# Mutating a nanobody against a bacterial thioredoxin family protein

The surface this nanobody covers is made mostly of loops, and it offers prolines, a leucine, a phenylalanine and a cysteine, with arginines nearby. It belongs to the target, a thioredoxin family protein from bacteria.

Target sequence: MPTPRIELLWWPGCPSHPRAKTMLAEALREHGLDPERIEARQVLTLEEARAEAFVGSPTIRISGVDIAPPDDPTPALTCRLYFDRDGRPGPLPDPRDLRDALDRAISTA

Starting nanobody: EVQLVESGGGLVQPGGSLTLSCAASGFTSSFYYDAWYRQAPGKKRELVAAIASDGGTIYMDSVKGRFTISRDNAKNSVYLQMNSLRAEDTAVYYCARIDFGPDDEVSWGQGTLVTVSS

Every structure and outcome here is a computed prediction, untested by experiment. Residues are numbered sequentially along each chain, not by an antibody scheme. Mutations are always in the binder, whose binding loops are CDR1, CDR2 and CDR3. Each mutant is made from, and compared with, the reference: the best design so far, initially the starting nanobody.

## Tyr33 to Trp, Ile98 to Arg, Phe100 to Tyr

Tyr33 in CDR1 hydrogen-bonds to the backbone of target Cys79 and touches Leu81. In CDR3, Ile98 meets target Leu81 and Pro89, while Phe100 lies against target Pro15, Cys79, Arg80, Leu81 and Pro91. Is there any binding penalty from these mutations?

Prediction: Yes, a large one, and the mutant cannot be placed reliably on the target. A charge and a hydroxyl added among largely nonpolar contacts may be costly, but no single mutation can be blamed.

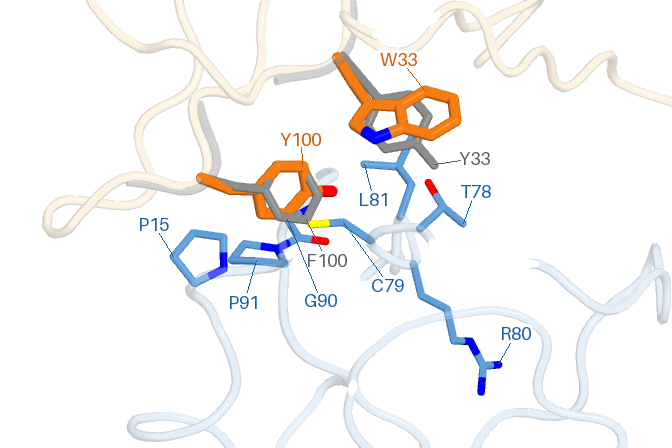
Phe100 to Tyr and Tyr33 to Trp laid onto the reference pose, with old side chains gray, new ones orange, and target residues including Cys79, Leu81 and Pro91 blue. Only one of the repeated predictions is pictured each time, with dashes for its possible hydrogen bonds; some don't hold up in repeat predictions, and the text doesn't count them.

## Phe31 to Ser, Ala50 to Leu, Phe100 to Val

Phe31 in CDR1 rests on target Cys79, Ala50 in CDR2 grazes target Leu81, and Phe100 reaches both. How does predicted affinity change with these replacements?

Prediction: It falls steeply, and no dependable pose emerges. Losing two aromatic rings probably removes much of the hydrophobic contact.

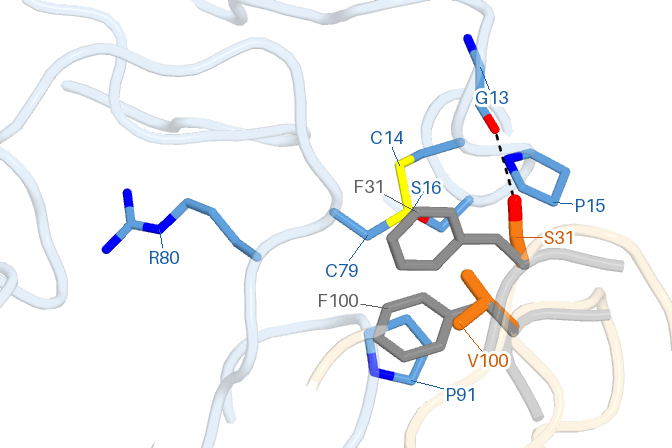
Phe100 to Val and Phe31 to Ser near target Pro15, Cys79 and Pro91.

## Phe31 to Ser

Phe31 leans on target Cys79. Should I worry that serine here, on its own, might wreck binding?

Prediction: Yes, binding is expected to worsen, and the binder's position becomes uncertain. Small, polar serine is probably a poor cover for the cysteine.

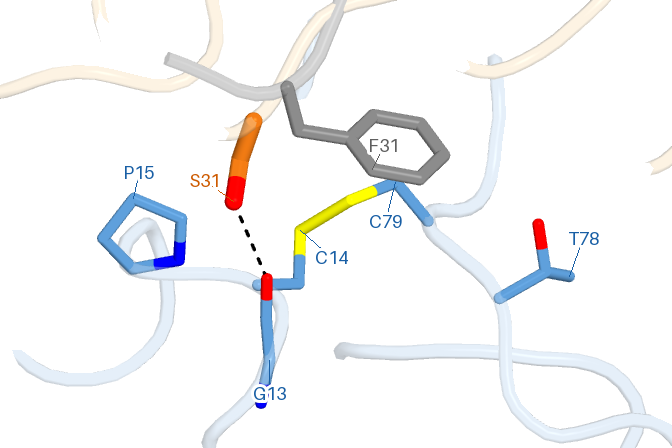
Phe31 to Ser beside target Pro15, Thr78 and Cys79.

## Gly101 to Asp, Asp104 to Glu

In CDR3, the backbone of Gly101 hydrogen-bonds to target Arg19. Asp104 forms a salt bridge with that arginine and touches target Pro91. Is the binder improved by these mutations?

Prediction: It appears not; modelled binding worsens, with no settled pose. Acidic groups might seem suited to an arginine, but replacing glycine may strain the loop, and glutamate's extra length may misplace its charge.

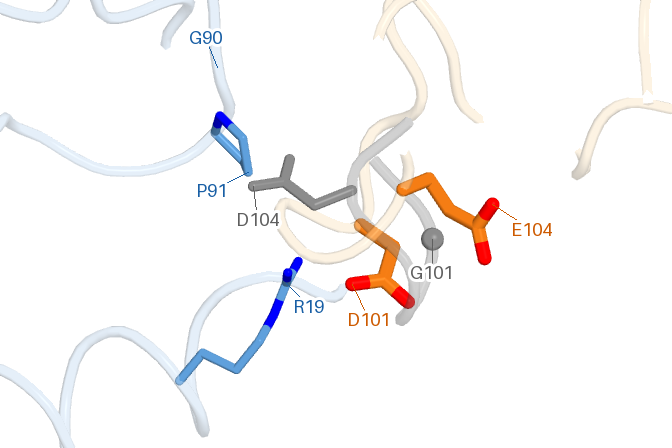
Asp104 to Glu and Gly101 to Asp, overlaid on the reference pose by target Arg19 and Pro91.

## Phe31 to Ser, Phe100 to Leu

Both rings contact target Cys79, and Phe100 also spans the patch from target Pro15 to Pro91. Does this pair carry a binding penalty?

Prediction: Yes, a heavy one, and the complex is poorly defined. The mutant fares worse than Phe31 to Ser alone, suggesting that leucine cannot stand in for the broad, flat ring at position 100.

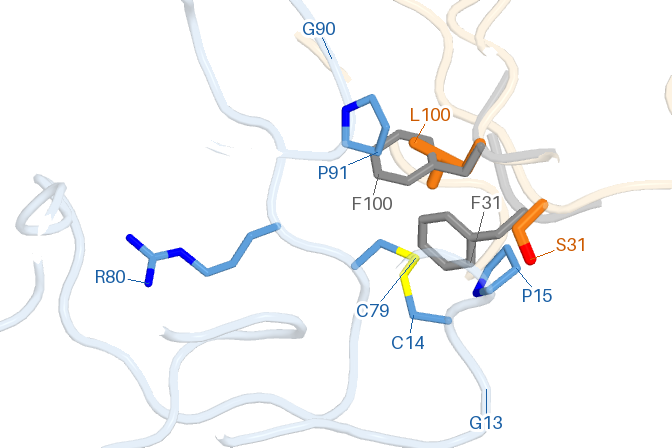
Phe100 to Leu and Phe31 to Ser, overlaid on the reference pose near target Pro15, Cys79 and Arg80.

## Tyr33 to Leu, Ile58 to Leu, Val106 to Met

Tyr33 bonds to the backbone of target Cys79 and, like Ile58 in CDR2, touches target Leu81. Val106 in CDR3 sits against target Pro89. What happens to predicted affinity?

Prediction: It holds about steady, so the reference stays. The pose shifts: Leu33 meets target Leu81 and Pro89 without the hydrogen bond, Leu58 meets those residues and target Phe83, and Met106 brushes target Arg88.

Binder Phe31 gains target Cys14, Pro15 and Ser16, while binder Tyr37, Ile98 and Phe100 lose target Pro89, Leu81 and Pro15, respectively. Gains and losses seem to cancel.

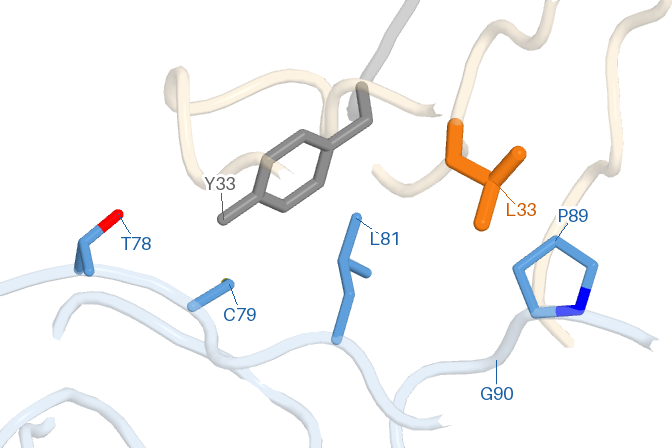
Tyr33 to Leu with target Cys79, Leu81 and Pro89.

## Ile98 to Tyr, Asp104 to Ser

Ile98 lies against target Leu81 and Pro89, and Asp104 pairs with target Arg19. I'm worried these mutations might ruin binding. Should I be?

Prediction: Yes, binding is computed to be far weaker, with no trustworthy pose. Tyrosine may crowd the space that isoleucine fills, while serine gives up the salt bridge and offers little in return.

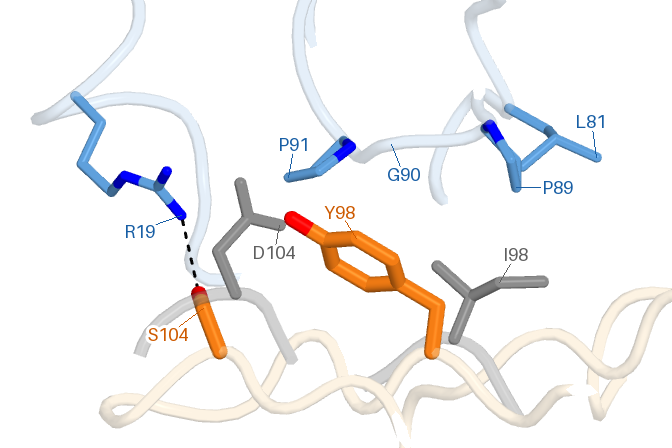
Ile98 to Tyr and Asp104 to Ser near target Arg19, Leu81 and Pro89.

## Tyr33 to Phe

Tyr33 touches target Leu81 and hydrogen-bonds to the backbone of target Cys79. Does phenylalanine make a better binder?

Prediction: Apparently not; expected binding weakens and the placement turns doubtful. Only the hydroxyl is removed, so its hydrogen bond probably helps hold this pose. The earlier Leu33 mutant manages without it, but has other mutations and a shifted pose.

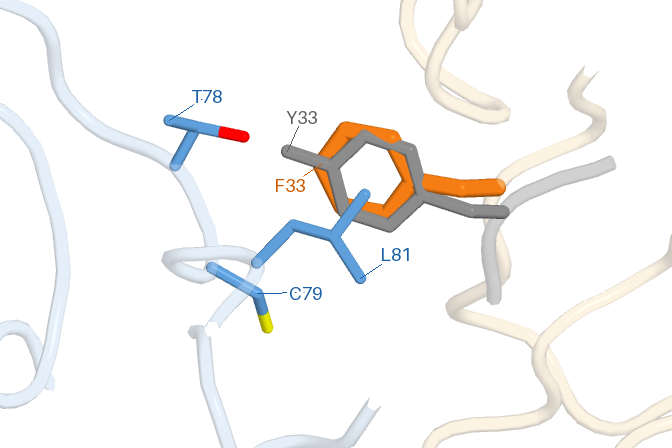
Tyr33 to Phe beside target Thr78, Cys79 and Leu81.

## Asp54 to His, Ile58 to Val

In CDR2, Asp54 skims target Leu77 and Thr78, and Ile58 presses on target Leu81. Is there any cost to binding?

Prediction: Yes, there is a penalty, and no clear arrangement is found. The shorter valine may reach target Leu81 less well, though the histidine could equally be responsible.

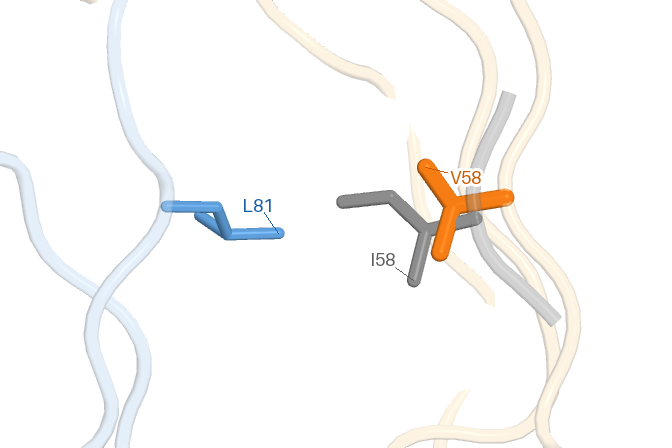
Ile58 to Val next to target Leu81.

## Phe31 to Leu

Phe31 covers target Cys79. How does predicted affinity respond to leucine, another hydrophobic residue?

Prediction: It drops sharply, and the pose is unreliable. Hydrophobicity alone seems insufficient here, so shape may matter. The contacts do not explain why leucine fares worse than serine.

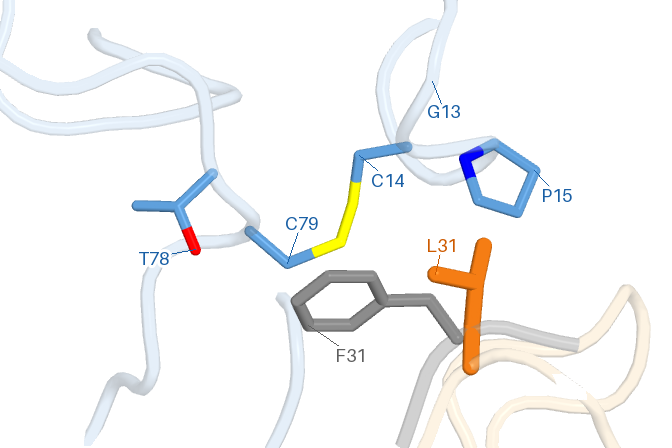
Phe31 to Leu near target Pro15, Thr78 and Cys79.

## Tyr33 to Trp, Ala52 to Ser, Phe100 to Asp

Tyr33 and Phe100 both engage target Cys79 and Leu81, while Ala52 in CDR2 has no consistent partner. Is there reason to fear for binding?

Prediction: Yes, it is expected to worsen greatly, and the binder finds no convincing position. A likely contributor is aspartate at 100, since shielding a charge from water against nonpolar groups is costly.

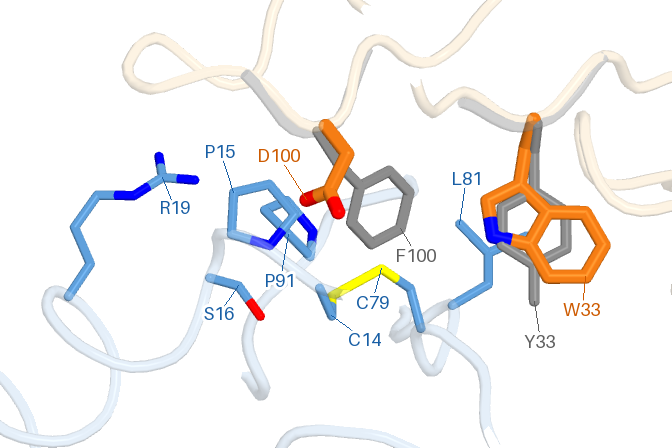
Phe100 to Asp and Tyr33 to Trp, laid onto the reference pose by target Pro15, Arg19, Cys79 and Leu81.

## Tyr33 to Arg, Phe100 to Ile, Gly101 to Arg

Tyr33 bonds to target Cys79, Phe100 lies along target Arg80 and its neighbours, and Gly101 bonds to target Arg19. Do these mutations improve the binder?

Prediction: It appears not; modelled binding is much worse and the pose unresolved. The new arginines may be repelled by the target's own, on top of the loss of two rings.

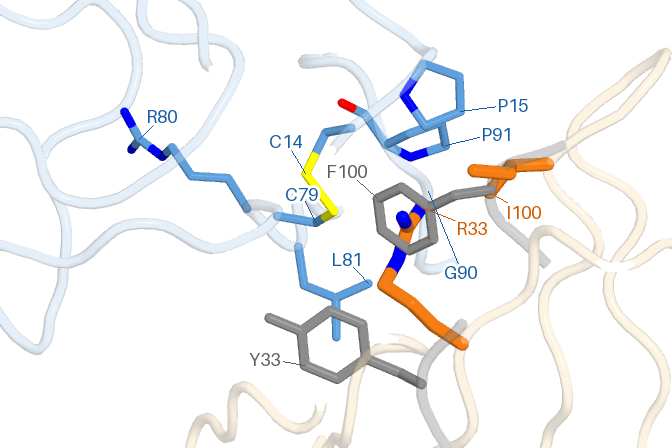
Phe100 to Ile and Tyr33 to Arg with target Cys79, Arg80 and Leu81.

## Phe31 to Ile, Tyr33 to Phe, Phe100 to Leu

These aromatic residues all meet target Cys79, with Tyr33 supplying a hydrogen bond. Any binding penalty from changing them together?

Prediction: Yes, a penalty, and the placement is uncertain. Losing the hydroxyl at 33 and the ring at 100 plausibly contributes. The contacts do not show why the drop is milder than in the earlier Leu100 mutant.

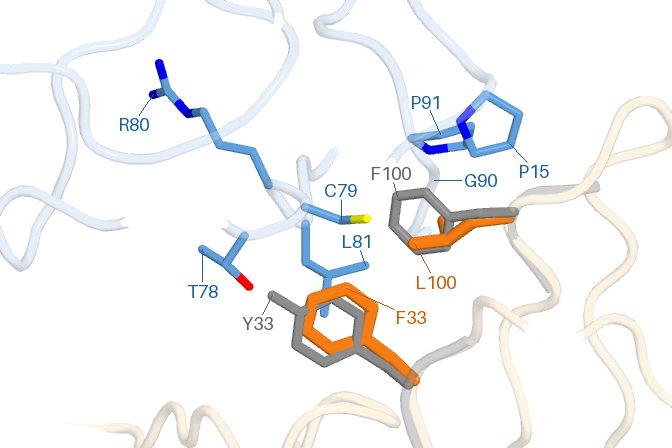
Phe100 to Leu and Tyr33 to Phe around target Cys79, Leu81 and Pro91.

## Gly56 to Thr, Asp104 to Phe

Gly56 in CDR2 makes no lasting contact. Asp104 forms the salt bridge to target Arg19 and touches target Pro91. Which way does predicted affinity move?

Prediction: It rises greatly, and this mutant becomes the reference. Phe104 lies across target Pro89, Gly90 and Pro91, while Thr56 just reaches target Thr78. Binder Phe31 also gains target Thr78, and Phe100 loses target Pro15.

Aromatic rings stack well against prolines, which may outweigh the lost salt bridge. The contacts point to Phe104, although neither mutation is tested alone.

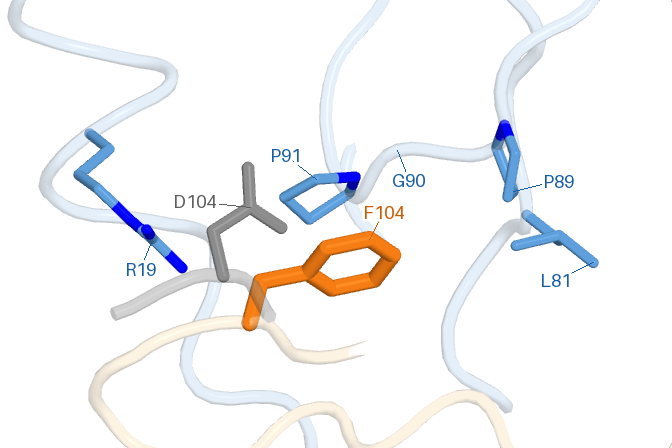
Asp104 to Phe with target Arg19, Pro89, Gly90 and Pro91.

## Phe31 to Met, Phe100 to Leu

In the new reference, Phe31 touches target Trp11, Thr78 and Cys79, and Phe100 touches target Cys79, Arg80, Leu81 and Pro91. Should I be concerned about replacing them?

Prediction: Yes, computed binding is far poorer, with no reliable pose. Flexible aliphatic chains probably fit less well than the pair of rings, even with Phe104 present.

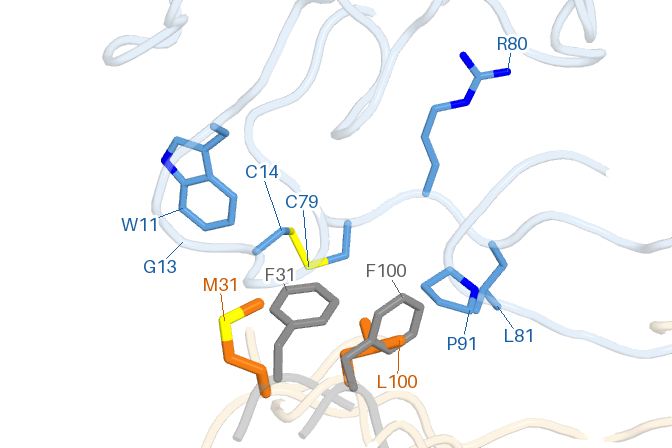
Phe100 to Leu and Phe31 to Met near target Trp11, Cys79 and Leu81.

## Phe31 to Trp, Asp54 to Thr, Phe104 to Val

Phe31 sits by target Trp11, Thr78 and Cys79, Asp54 now hydrogen-bonds to target Thr78, and Phe104 covers target Pro89 through Pro91. Is this mutant an improvement?

Prediction: It seems not; expected binding falls a long way, and the complex is ill-defined. Valine may be too small to span the prolines, and tryptophan too bulky at 31, but the effects cannot be separated.

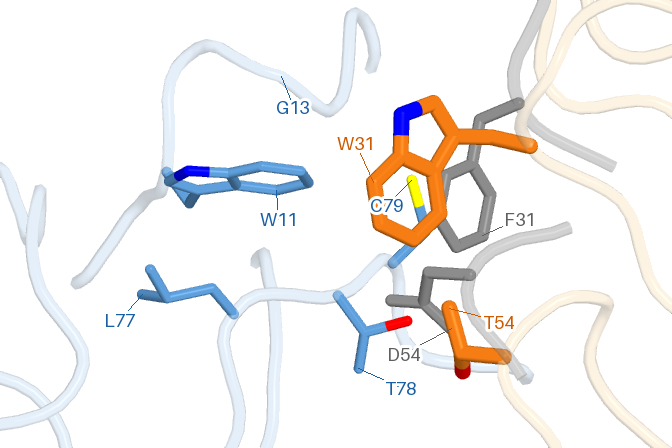
Phe31 to Trp and Asp54 to Thr beside target Trp11, Thr78 and Cys79.

## Asp54 to Ser

Asp54 hydrogen-bonds to target Thr78. Does serine bring a binding penalty?

Prediction: None; it brings a predicted gain, and this mutant becomes the reference. Ser54 keeps the hydrogen bond. Binder Phe100 regains target Pro15 and Phe104 adds target Leu81, while Ile98 loses target Pro89. A small, neutral side chain may be easier than a charged one to accommodate here.

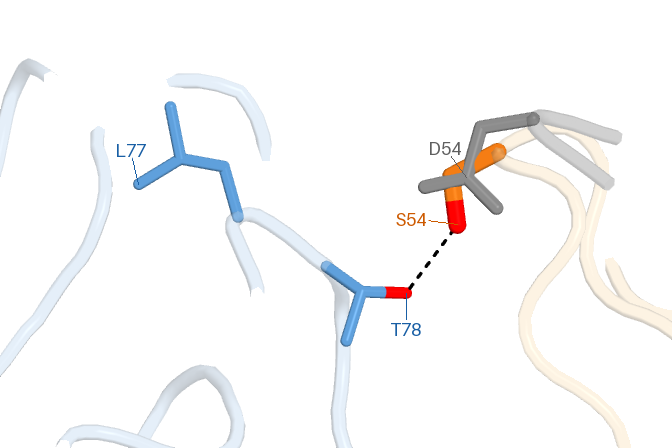
Asp54 to Ser next to target Leu77 and Thr78.

## Phe31 to Val, Tyr33 to Trp, Ile58 to Thr

Phe31 contacts target Trp11, Thr78 and Cys79. Tyr33 bonds to the backbone of target Cys79 and shares target Leu81 with Ile58. What is the effect on predicted affinity?

Prediction: It stays about level, and the mutations are not kept. Val31 still touches target Trp11 and Cys79, and Trp33 preserves the tyrosine's contacts, presumably bonding through its ring NH. Thr58 hydrogen-bonds to target Asp71, and Thr56 reaches target Asp72.

Losses may offset these gains: binder Ser54, Phe100 and Phe104 let go of target Thr78, Pro15 and Leu81, respectively.

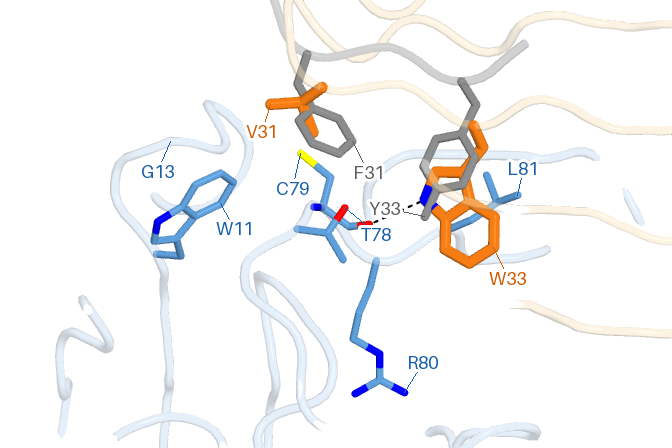
Phe31 to Val and Tyr33 to Trp with target Trp11, Cys79 and Leu81.

## Phe31 to Val, Ser53 to Leu, Val106 to Ile

Phe31 rests against target Trp11, Thr78 and Cys79, Ser53 in CDR2 has no regular partner, and Val106 only grazes target Pro89. Should I worry that these mutations will spoil binding?

Prediction: No, they are expected to enhance it, and this mutant becomes the reference. Val31 keeps target Cys79, Leu53 finds no stable contact, and Ile106 still only brushes target Pro89. Binder Ile58 gains target Phe83, while Ser54 loses its bond to target Thr78. These contacts do not clearly explain the gain or single out a mutation.

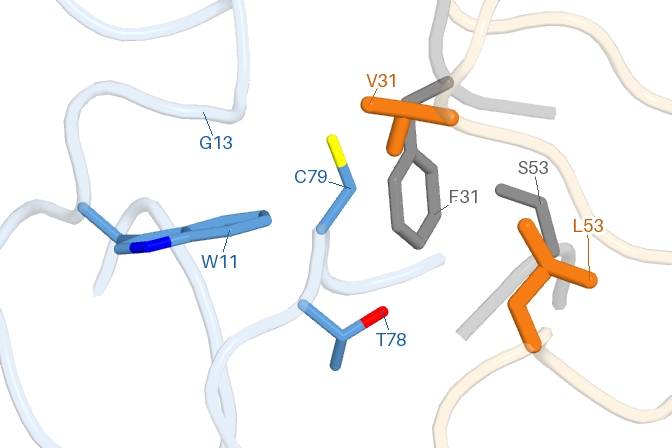
Phe31 to Val and Ser53 to Leu near target Trp11, Thr78 and Cys79.

## Which design comes out best?

The last reference is the best overall, with predicted binding far better than the start. It carries Phe31 to Val, Ser53 to Leu, Asp54 to Ser, Gly56 to Thr, Asp104 to Phe and Val106 to Ile.

Final sequence: EVQLVESGGGLVQPGGSLTLSCAASGFTSSVYYDAWYRQAPGKKRELVAAIALSGTTIYMDSVKGRFTISRDNAKNSVYLQMNSLRAEDTAVYYCARIDFGPDFEISWGQGTLVTVSS

Its interface is modelled with confidence and extends to the nanobody's framework. There, Leu47 touches target Phe83 and Lys64 forms a salt bridge with target Asp71, although binder Asp61 puts a like charge near that same aspartate.

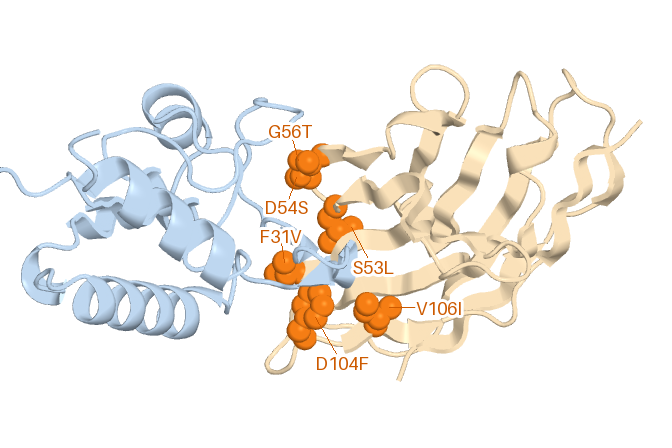
The final complex, with the target pale blue, the binder pale orange and side chains that differ from the start as orange spheres.

## What does this target want from a binder?

The predictions favor hydrophobic cover over target Cys79, Leu81 and Pro89 through Pro91. Binder Phe100 and Phe104 provide much of it, supported by Ile58 and Ile98. Every mutant lacking Phe100 fares worse, though each also carries other mutations. At 104, a ring over the prolines appears preferable to a salt bridge with target Arg19.

At binder position 33, they favor an aromatic residue that can hydrogen-bond to the target backbone: tyrosine, or tryptophan in one combination. Position 31 accepts phenylalanine or, alongside other mutations, valine. At 54, neutral serine is preferred to aspartate.

The predictions argue against serine or leucine at 31 and against simply removing the hydroxyl of Tyr33. Less directly, since the evidence comes from combined mutations, they also discourage new charges at 33, 98, 100 or 101 and smaller replacements for the rings at 100 and 104.